# Substitutions in a minibinder against a class I SAM-dependent methyltransferase

The starting design was a 69-residue helical minibinder that laid its second and third helices against the N-terminal helices of a class I SAM-dependent methyltransferase from the Patescibacteria group. All structures and binding effects here are computed estimates, not measurements.

Target sequence: MLDDNFRQFIKEQIALPEKKWDSAFVDYIQKKYQELQKETGHFTAEQELEKGFQRYLDCLDISKDDLMGRRILDLGCGAGDFVKYCLGQGISREAYGLDILIEPEEINPGYRRFFLKGDFEQGIPLKDFDYIFSVAAVDAPYSEEVDRNLRRTVISALVALKHEGEIRIFPVRKAPPASGLAGIDFSRKKWMELLDDLKSKNWINYELRPIDIRAAGNKPDVWLEEVLIINKELVKINF

Starting binder: SDPNKPMTEAQLAALRQAGREFMARIGRKDSPTEFVAAFMREFFDKNPDATARQVEQAIDYMLELYHNA

The two are predicted to dock like this:
């Protein structure tokens, strides 16, 4: 029941720092958000997989035709919707997912062998991929405390990649000029330092390509999102 | 003094404009709770007499905006 006590509770909670928020306030907002997510995602199981697959294509700026018959690894695959759709639709017979939270024993037996539980920052136990993807999983740190694993992740992906293979990572963010988004600026600096170092060693070439995802928008005072595309350099690369 | 009095259509239109302008200025936060809290501080400053229902309507819209961003 909405009453003056509810109004006052909200007013008091929003005035507090995040660390002091009452769990009832956080739970109230999260429950409303979860209900909203459920309403907008009310599709059949197959339609949910297709939506996840299409989101990957859009984020990674890649086509279904590019994926046909390819050996694919999804880093931080979550529930595995992209991998499951690839396998179930016959797009790829060799699509794999690696995620720290996945429980392969709880996955449908037909898909189970394609999913591995693991932290990709500690290594990738598979190799010879045509494509290695990350959507909302591999990210550079936003501050000094979290920097130490980006290089290990990228090198592990390069080791797992075929010589002619390609890595695509979304998003890599860019703050607009004079926006004051210091965390995004720090994260992008860490990406550029790593990528330029690897390029200077003739290990890779890379491209950052803008992605216009309409739901998020690319407004002047909001960050821009790009897909990172990495290929091994053809000369002298033996990982 | 009716805590269940909703926003009028004009008030809802003003809310949507304010929410879009807020999103453009502040950006999407790491969590929906942080985003809503930040907007609601400004909302209460500008709408000190907002009813409980109007507070809920503002929260609902800002969550929709966050979800669709």
């Amino acid at each position: 029941m909405l009453d003056d006590n509810f109004r006052q509770f909200i007013k008091e909670q929003i005035a507090l720092p995040e660390k002091k928020w009452d769990s009832a306030f956080v739970d109230y907002i999260q429950k409303k958000y979860q209900e909203l997510q459920k309403e907008t995602g009310h599709f059949t199981a197959e339609q949910e997989l297709e939506k996840g697959f299409q989101r990957y294509l859009d984020c990674l700026d890649i086509s279904k035709d590019d994926l046909m018959g390819r050996r694919i690894l999804d880093l931080g695959c979550g529930a595995g919707d992209f991998v499951k759709y690839c396998l179930g639709q016959g797009i790829s017979r060799e699509a794999y997912g690696l995620d720290i939270l996945i429980e392969p024993e709880e996955i449908n037996p037909g898909y189970r062998r394609f999913f591995l539980k693991g932290d990709f920052e500690q290594g990738i136990p598979l190799k010879d991929f045509d494509y290695i993807f990350s959507v909302a999983a591999v990210d550079a740190p936003y501050s000094e405390e979290v920097d130490r694993n980006l290089r290990r992740t990228v090198i592990s992906a390069l080791v797992a990649l075929k010589h002619e293979g390609e890595i695509r990572i979304f998003p890599v963010r860019k703050a607009p000029p004079a926006s004051g988004l210091a965390g995004i600026d720090f994260s992008r600096k860490k990406w550029m330092e790593l990528l330029d170092d690897l390029k200077s060693k003739n290990w890779i070439n890379y491209e950052l390509r803008p992605i216009d995802i309409r739901a998020a928008g690319n407004k002047p005072d909001v960050w821009l999102e790009e897909v990172l595309i990495i290929n091994k350099e053809l000369v002298k690369i033996n990982f | 003094s009716d805590p269940n009095k909703p926003m009028t259509e004009a008030q809802l239109a003003a809310l949507r404009q304010a929410g879009r302008e807020f999103m453009a200025r502040i950006g999407r936060k790491d969590s929906p709770t942080e985003f809503v809290a930040a907007f609601m501080r400004e909302f209460f400053d500008k709408n000190p007499d907002a009813t409980a229902r109007q507070v809920e309507q503002a929260i609902d819209y800002m969550l929709e905006l966050y979800h669709n961003a």

Binder helix 2 covered the target's I14, W21, F25 and I29, while helix 3 ran past its F6, I10, K32 and Y33. The loop between them offered backbone hydrogen bonds to target R7. Each round was compared with the baseline, the best design so far.

## Round 1: K29L, T33V, E34K

The binder changed from K to L at position 29, T to V at 33, and E to K at 34. Its K29 had no steady contact, T33 lay against target W21, F25, V26 and I29, and E34 sat near target E18.

The predicted verdict was an improved binder, which became the baseline. V33 kept the same neighbors, K34 made a salt bridge with E18 and leaned on W21, and L29 stayed free. Replacing repulsion with attraction probably helped, as might removing a hydroxyl from a greasy patch, though neither was tested alone.

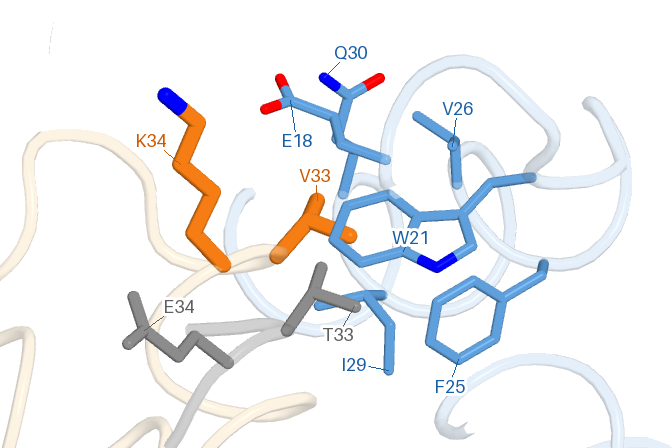
T33V and E34K near target E18, W21, F25 and I29, with old side chains gray, new ones orange and target residues blue. The close-ups each come from a single predicted structure, whose polar contacts are dashed; the discussion ignores those that don't recur across predictions.

## Round 2: M40L, M62A

Next came M to L at position 40, which rested on target I14 from helix 2, and M to A at 62, a helix 3 site without steady contact.

The predicted effect was stronger binding, and both were carried forward. L40 still met I14 and A62 touched nothing consistently, while some contacts elsewhere disappeared. The contacts did not explain the gain, although the less flexible leucine may cost less to immobilize.

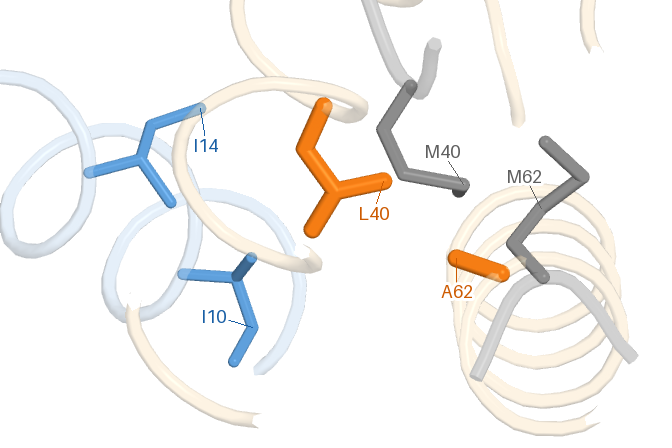
M40L and M62A, with target I10 and I14.

## Round 3: L40F, N68H

This round paired L to F at position 40, over target I14, with N to H at 68, previously out of steady contact.

These were expected to weaken binding, so the baseline stayed. F40 reached target I10 as well as I14, H68 remained free, and the binder shifted. The ring may have been too bulky for this spot.

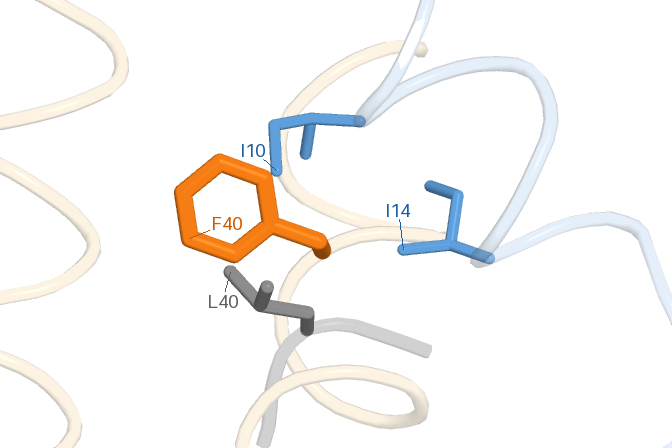
L40F beside target I10 and I14.

## Round 4: N4Q, F35Q

The substitutions were N to Q at position 4, in a loop grazing target L2, and F to Q at 35, a helix 2 site with no steady partner.

This variant was a keeper, predicted to bind better, and became the baseline. Q4 hydrogen-bonded to the L2 backbone, plausibly through its longer reach, and binder H67 gained a hydrogen bond to target Y33. Q35 made no steady contact, but could have contributed indirectly.

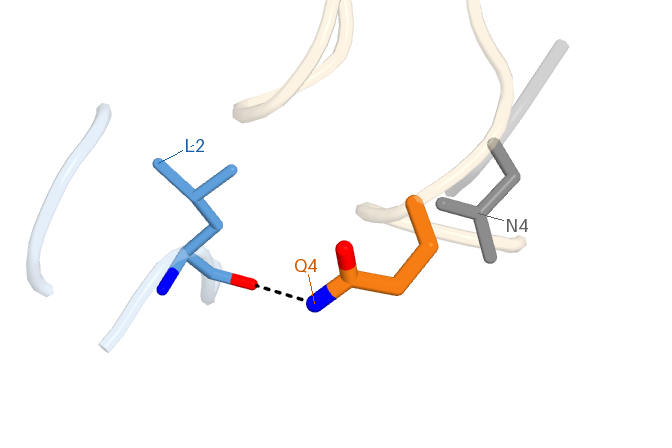
N4Q beside target L2.

## Round 5: F22Y, K34R

F to Y at position 22, off the interface in helix 1, accompanied K to R at 34, the partner of target E18 and W21.

Engineered into the baseline, the pair roughly preserved modelled binding and was not retained. Y22 stayed free, while R34 kept those partners and added target D99 and G76. Either positive side chain apparently sufficed.

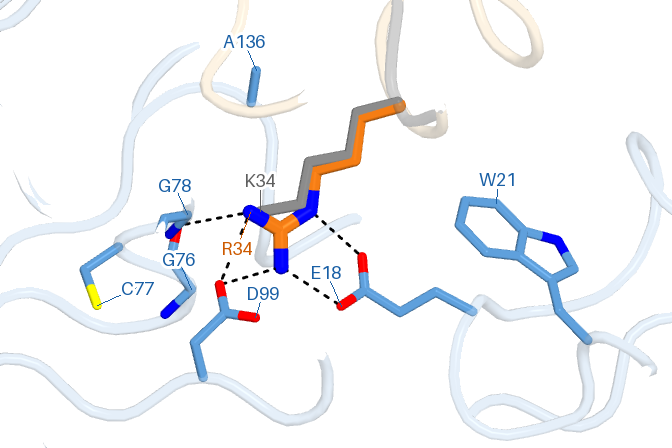
K34R with target E18, W21, G76 and D99, the old binder overlaid on the new pose.

## Round 6: A24Q, A37V

Here A to Q at position 24, which brushed target W223, came with A to V at 37, seated on target I14 and W21.

Predicted binding was much like the baseline's, which stood. Q24 had no steady contact, and V37 also reached target F25 as the binder moved. A slightly larger nonpolar group seemed tolerable there.

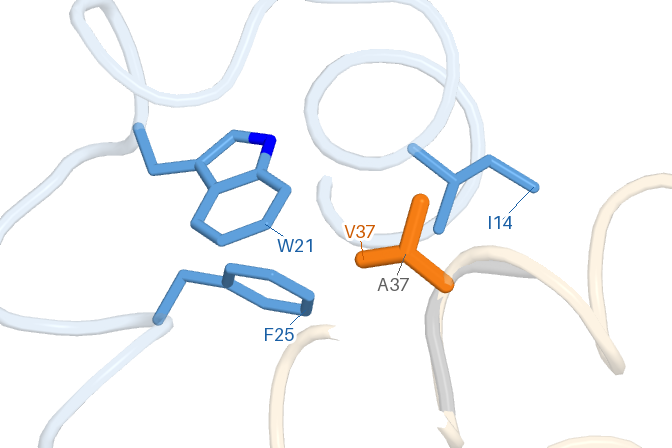
A37V with target I14, W21 and F25, the old binder overlaid.

## Round 7: A24V, K34R, H67F

The changes were A to V at position 24, near target W223; K to R at 34, by target E18 and W21; and H to F at 67, which hydrogen-bonded to target Y33 and touched L36.

The computed verdict was an equivalent binder, leaving the baseline unchanged. In a shifted pose, V24 met target R214 and R34 again bridged E18 and D99. F67 spread across target Y33, L36, Q37 and T40, perhaps offsetting the lost hydrogen bond.

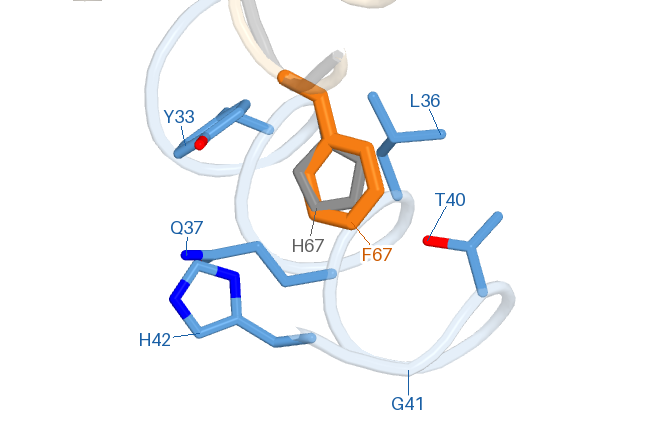
H67F with target Y33, L36, Q37 and T40, the old binder overlaid.

## Round 8: Q4N, A37S

Q to N at position 4 reverted the residue bonded to target L2, while A to S at 37 altered the contact with target I14 and W21.

The computed effect was weaker binding, and both were dropped. N4 only grazed L2, S37 hydrogen-bonded to the I14 backbone, and the pose moved. The lost bond at 4, a hydroxyl among nonpolar groups at 37, or both could have been responsible.

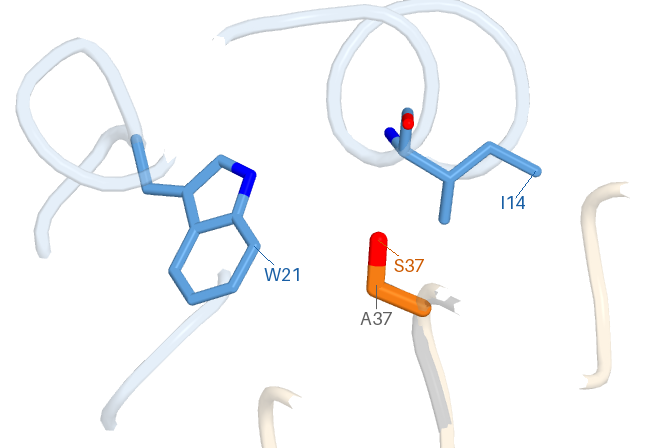
A37S with target I14 and W21, the old binder overlaid.

## Round 9: A24G, D30T

A to G at position 24 and D to T at loop position 30 replaced residues that skimmed target W223 and A137, respectively.

Adding them was expected to make little difference to binding, so the baseline held. The binder shifted and neither new residue kept a steady contact, suggesting that those glancing touches mattered little.

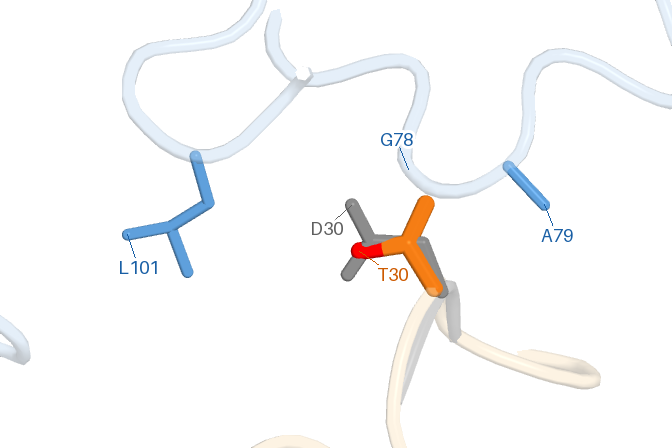
D30T near target G78, A79 and L101, the old binder overlaid.

## Round 10: L40A, F44I

L to A at position 40 and F to I at 44 changed helix 2 residues that shared target I14, with F44 also lying along target R7 and K11.

This variant was dropped, with far worse predicted binding. It could not be placed reliably, so its contacts were unknown. Shrinking both side chains probably stripped away central hydrophobic packing.

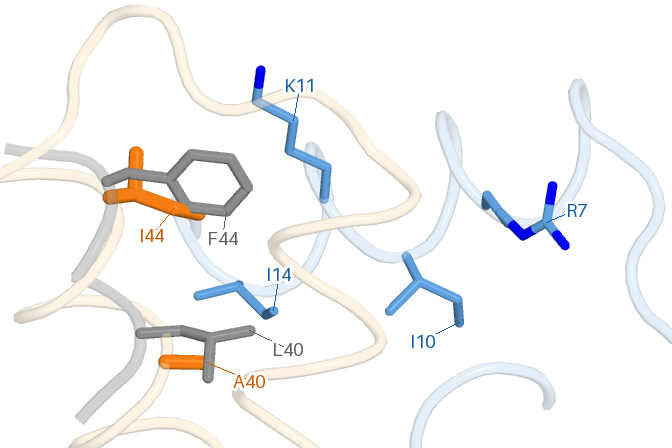
L40A and F44I, with target R7, I10, K11 and I14.

## Round 11: R53N, I59D

In helix 3, R to N at position 53, barely reaching target L2, joined I to D at 59, nestled against target I10 and I29.

Together they loosened modelled binding and were discarded. The pose shifted and N53 settled against L2. D59 gained a hydrogen bond to target Y28 and a salt bridge to K32, but left I10. Those bonds probably could not repay the cost of putting a carboxylate in a hydrophobic site.

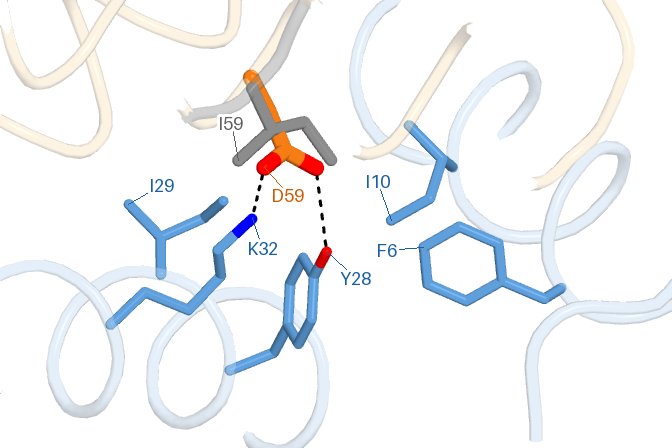
I59D among target I10, Y28, I29 and K32.

## Round 12: M23F, R25I, V36W

The substitutions were M to F at position 23, R to I at 25, and V to W at 36. In helix 1, M23 brushed target W223 and R25 brushed L181 and I184, while V36 rested on target I29.

The variant was predicted to bind far more loosely and was rejected. F23 and I25 had no steady contacts. W36 added target W21 and F25, but the binder moved, its V33 losing target F25 and V26 and its P32 losing Y33. Tryptophan may have wedged its neighbors away, though the helix 1 changes could share the blame.

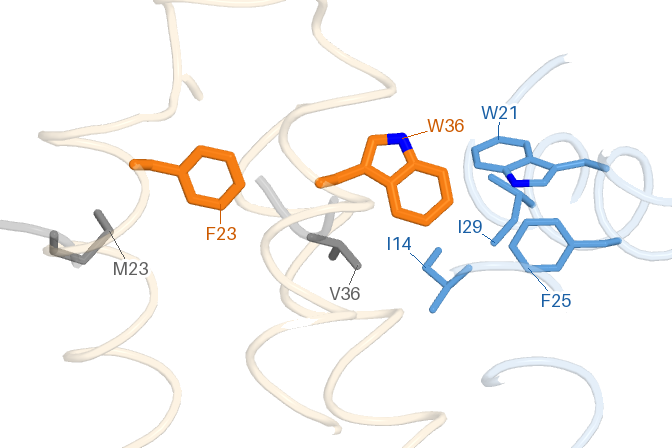
V36W and M23F, with target I14, W21, F25 and I29.

## Round 13: A24G, L29M

A to G at position 24, beside target W223, returned with L to M at 29, a loop site lacking steady contact.

The predicted verdict was equivalence, so the baseline remained. G24 and M29 made backbone hydrogen bonds to target I184 and R148, respectively. The glycine bond had been absent in round 9, so it was probably incidental.

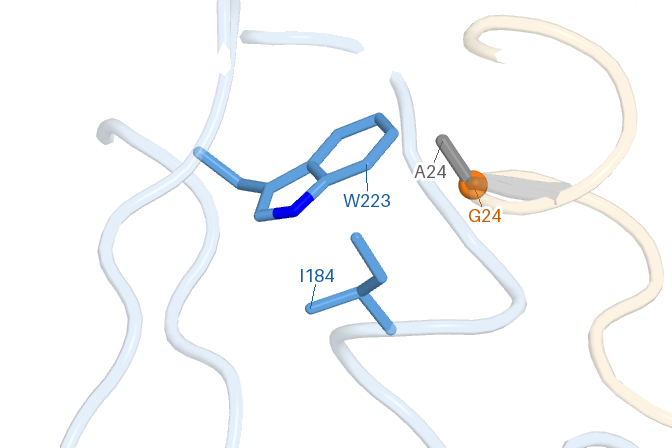
A24G near target I184 and W223, the old binder overlaid.

## Round 14: D30N, D60N

D to N was introduced at position 30, which skimmed target A137, and at 60, which formed a salt bridge with target K32.

Binding was predicted to be neither stronger nor weaker, and the pair was not kept. N30 hydrogen-bonded to the target backbone at G76 and V135 and touched A136. N60 held K32 by a hydrogen bond, suggesting that its charge was dispensable.

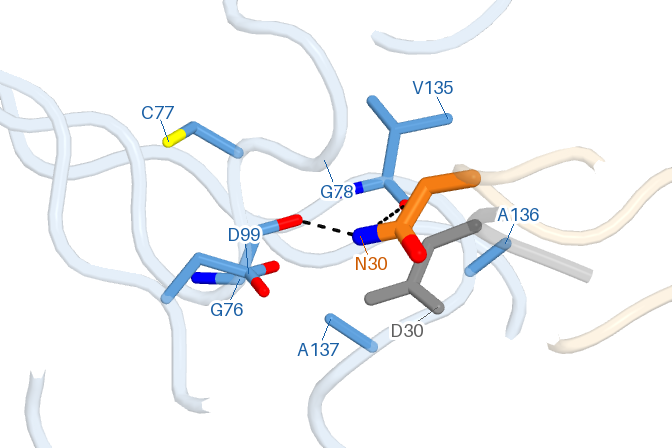
D30N near target G76, V135, A136 and A137.

## Round 15: R28K, E56D

R to K at loop position 28, near the like-charged target R55, came with E to D at 56, which touched target L2 and paired with K32.

These were expected to leave binding about the same, and the baseline stood. The pose shifted and K28 lacked steady contact. D56 kept L2 and the salt bridge while adding target F6 and Y28, so either acid seemed adequate.

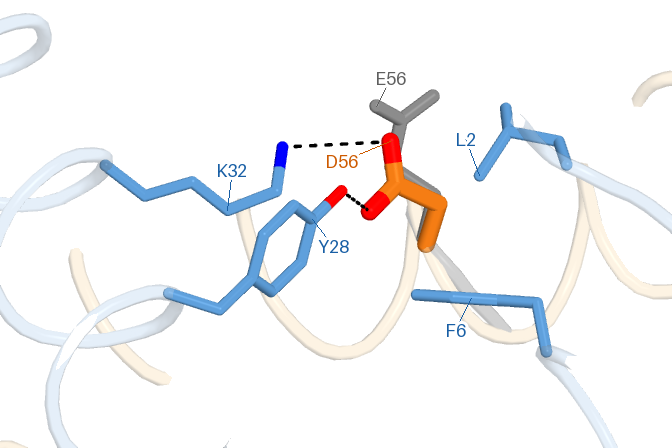
E56D with target L2, F6, Y28 and K32, the old binder overlaid.

## Round 16: S31Y, D60T, E64N

The binder took S to Y at position 31, previously without steady contact; D to T at 60, the partner of target K32; and E to N at 64, which grazed target L36.

The prediction was no gain and no loss, so none was adopted. In a shifted pose, Y31 stayed free, N64 lay against L36, and T60 hardly reached K32. Binder E56 may have satisfied that lysine alone.

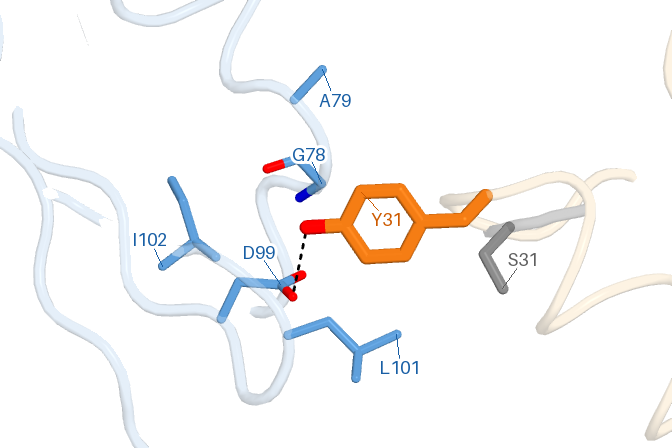
S31Y near target G78, D99 and L101.

## The best design and what the target wants

The best design came from round 4 and carried the substitutions of rounds 1, 2 and 4. Its predicted binding was far better than the starting design's, with a confidently modelled interface.

Final binder: SDPQKPMTEAQLAALRQAGREFMARIGRLDSPVKQVAAFLREFFDKNPDATARQVEQAIDYALELYHNA

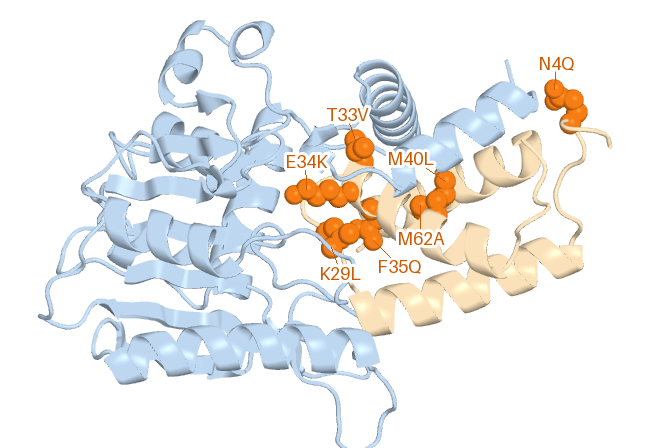
The final complex, target pale blue and binder pale orange, with side chains that differ from the start as orange spheres.

Since substitutions came in groups, individual preferences remain inferences. The predictions favor a fitted hydrophobic core: binder L40 and F44 over target I14, I59 against target I10 and I29, and small nonpolar residues at 33, 36 and 37 along the surface around target W21 and I29. Around that core, they favor K or R at 34 facing target E18, Q at 4 reaching the target's L2 backbone, and an acid at 56 for target K32. Binder positions 24, 30, 60 and 67 looked tolerant.

The predictions argue against shrinking 40 and 44 together, placing large aromatics at 36 or 40, and introducing a charge at 59 or possibly a hydroxyl at 37. Extra contacts alone were a poor guide to predicted binding, particularly when the binder had to move to make them.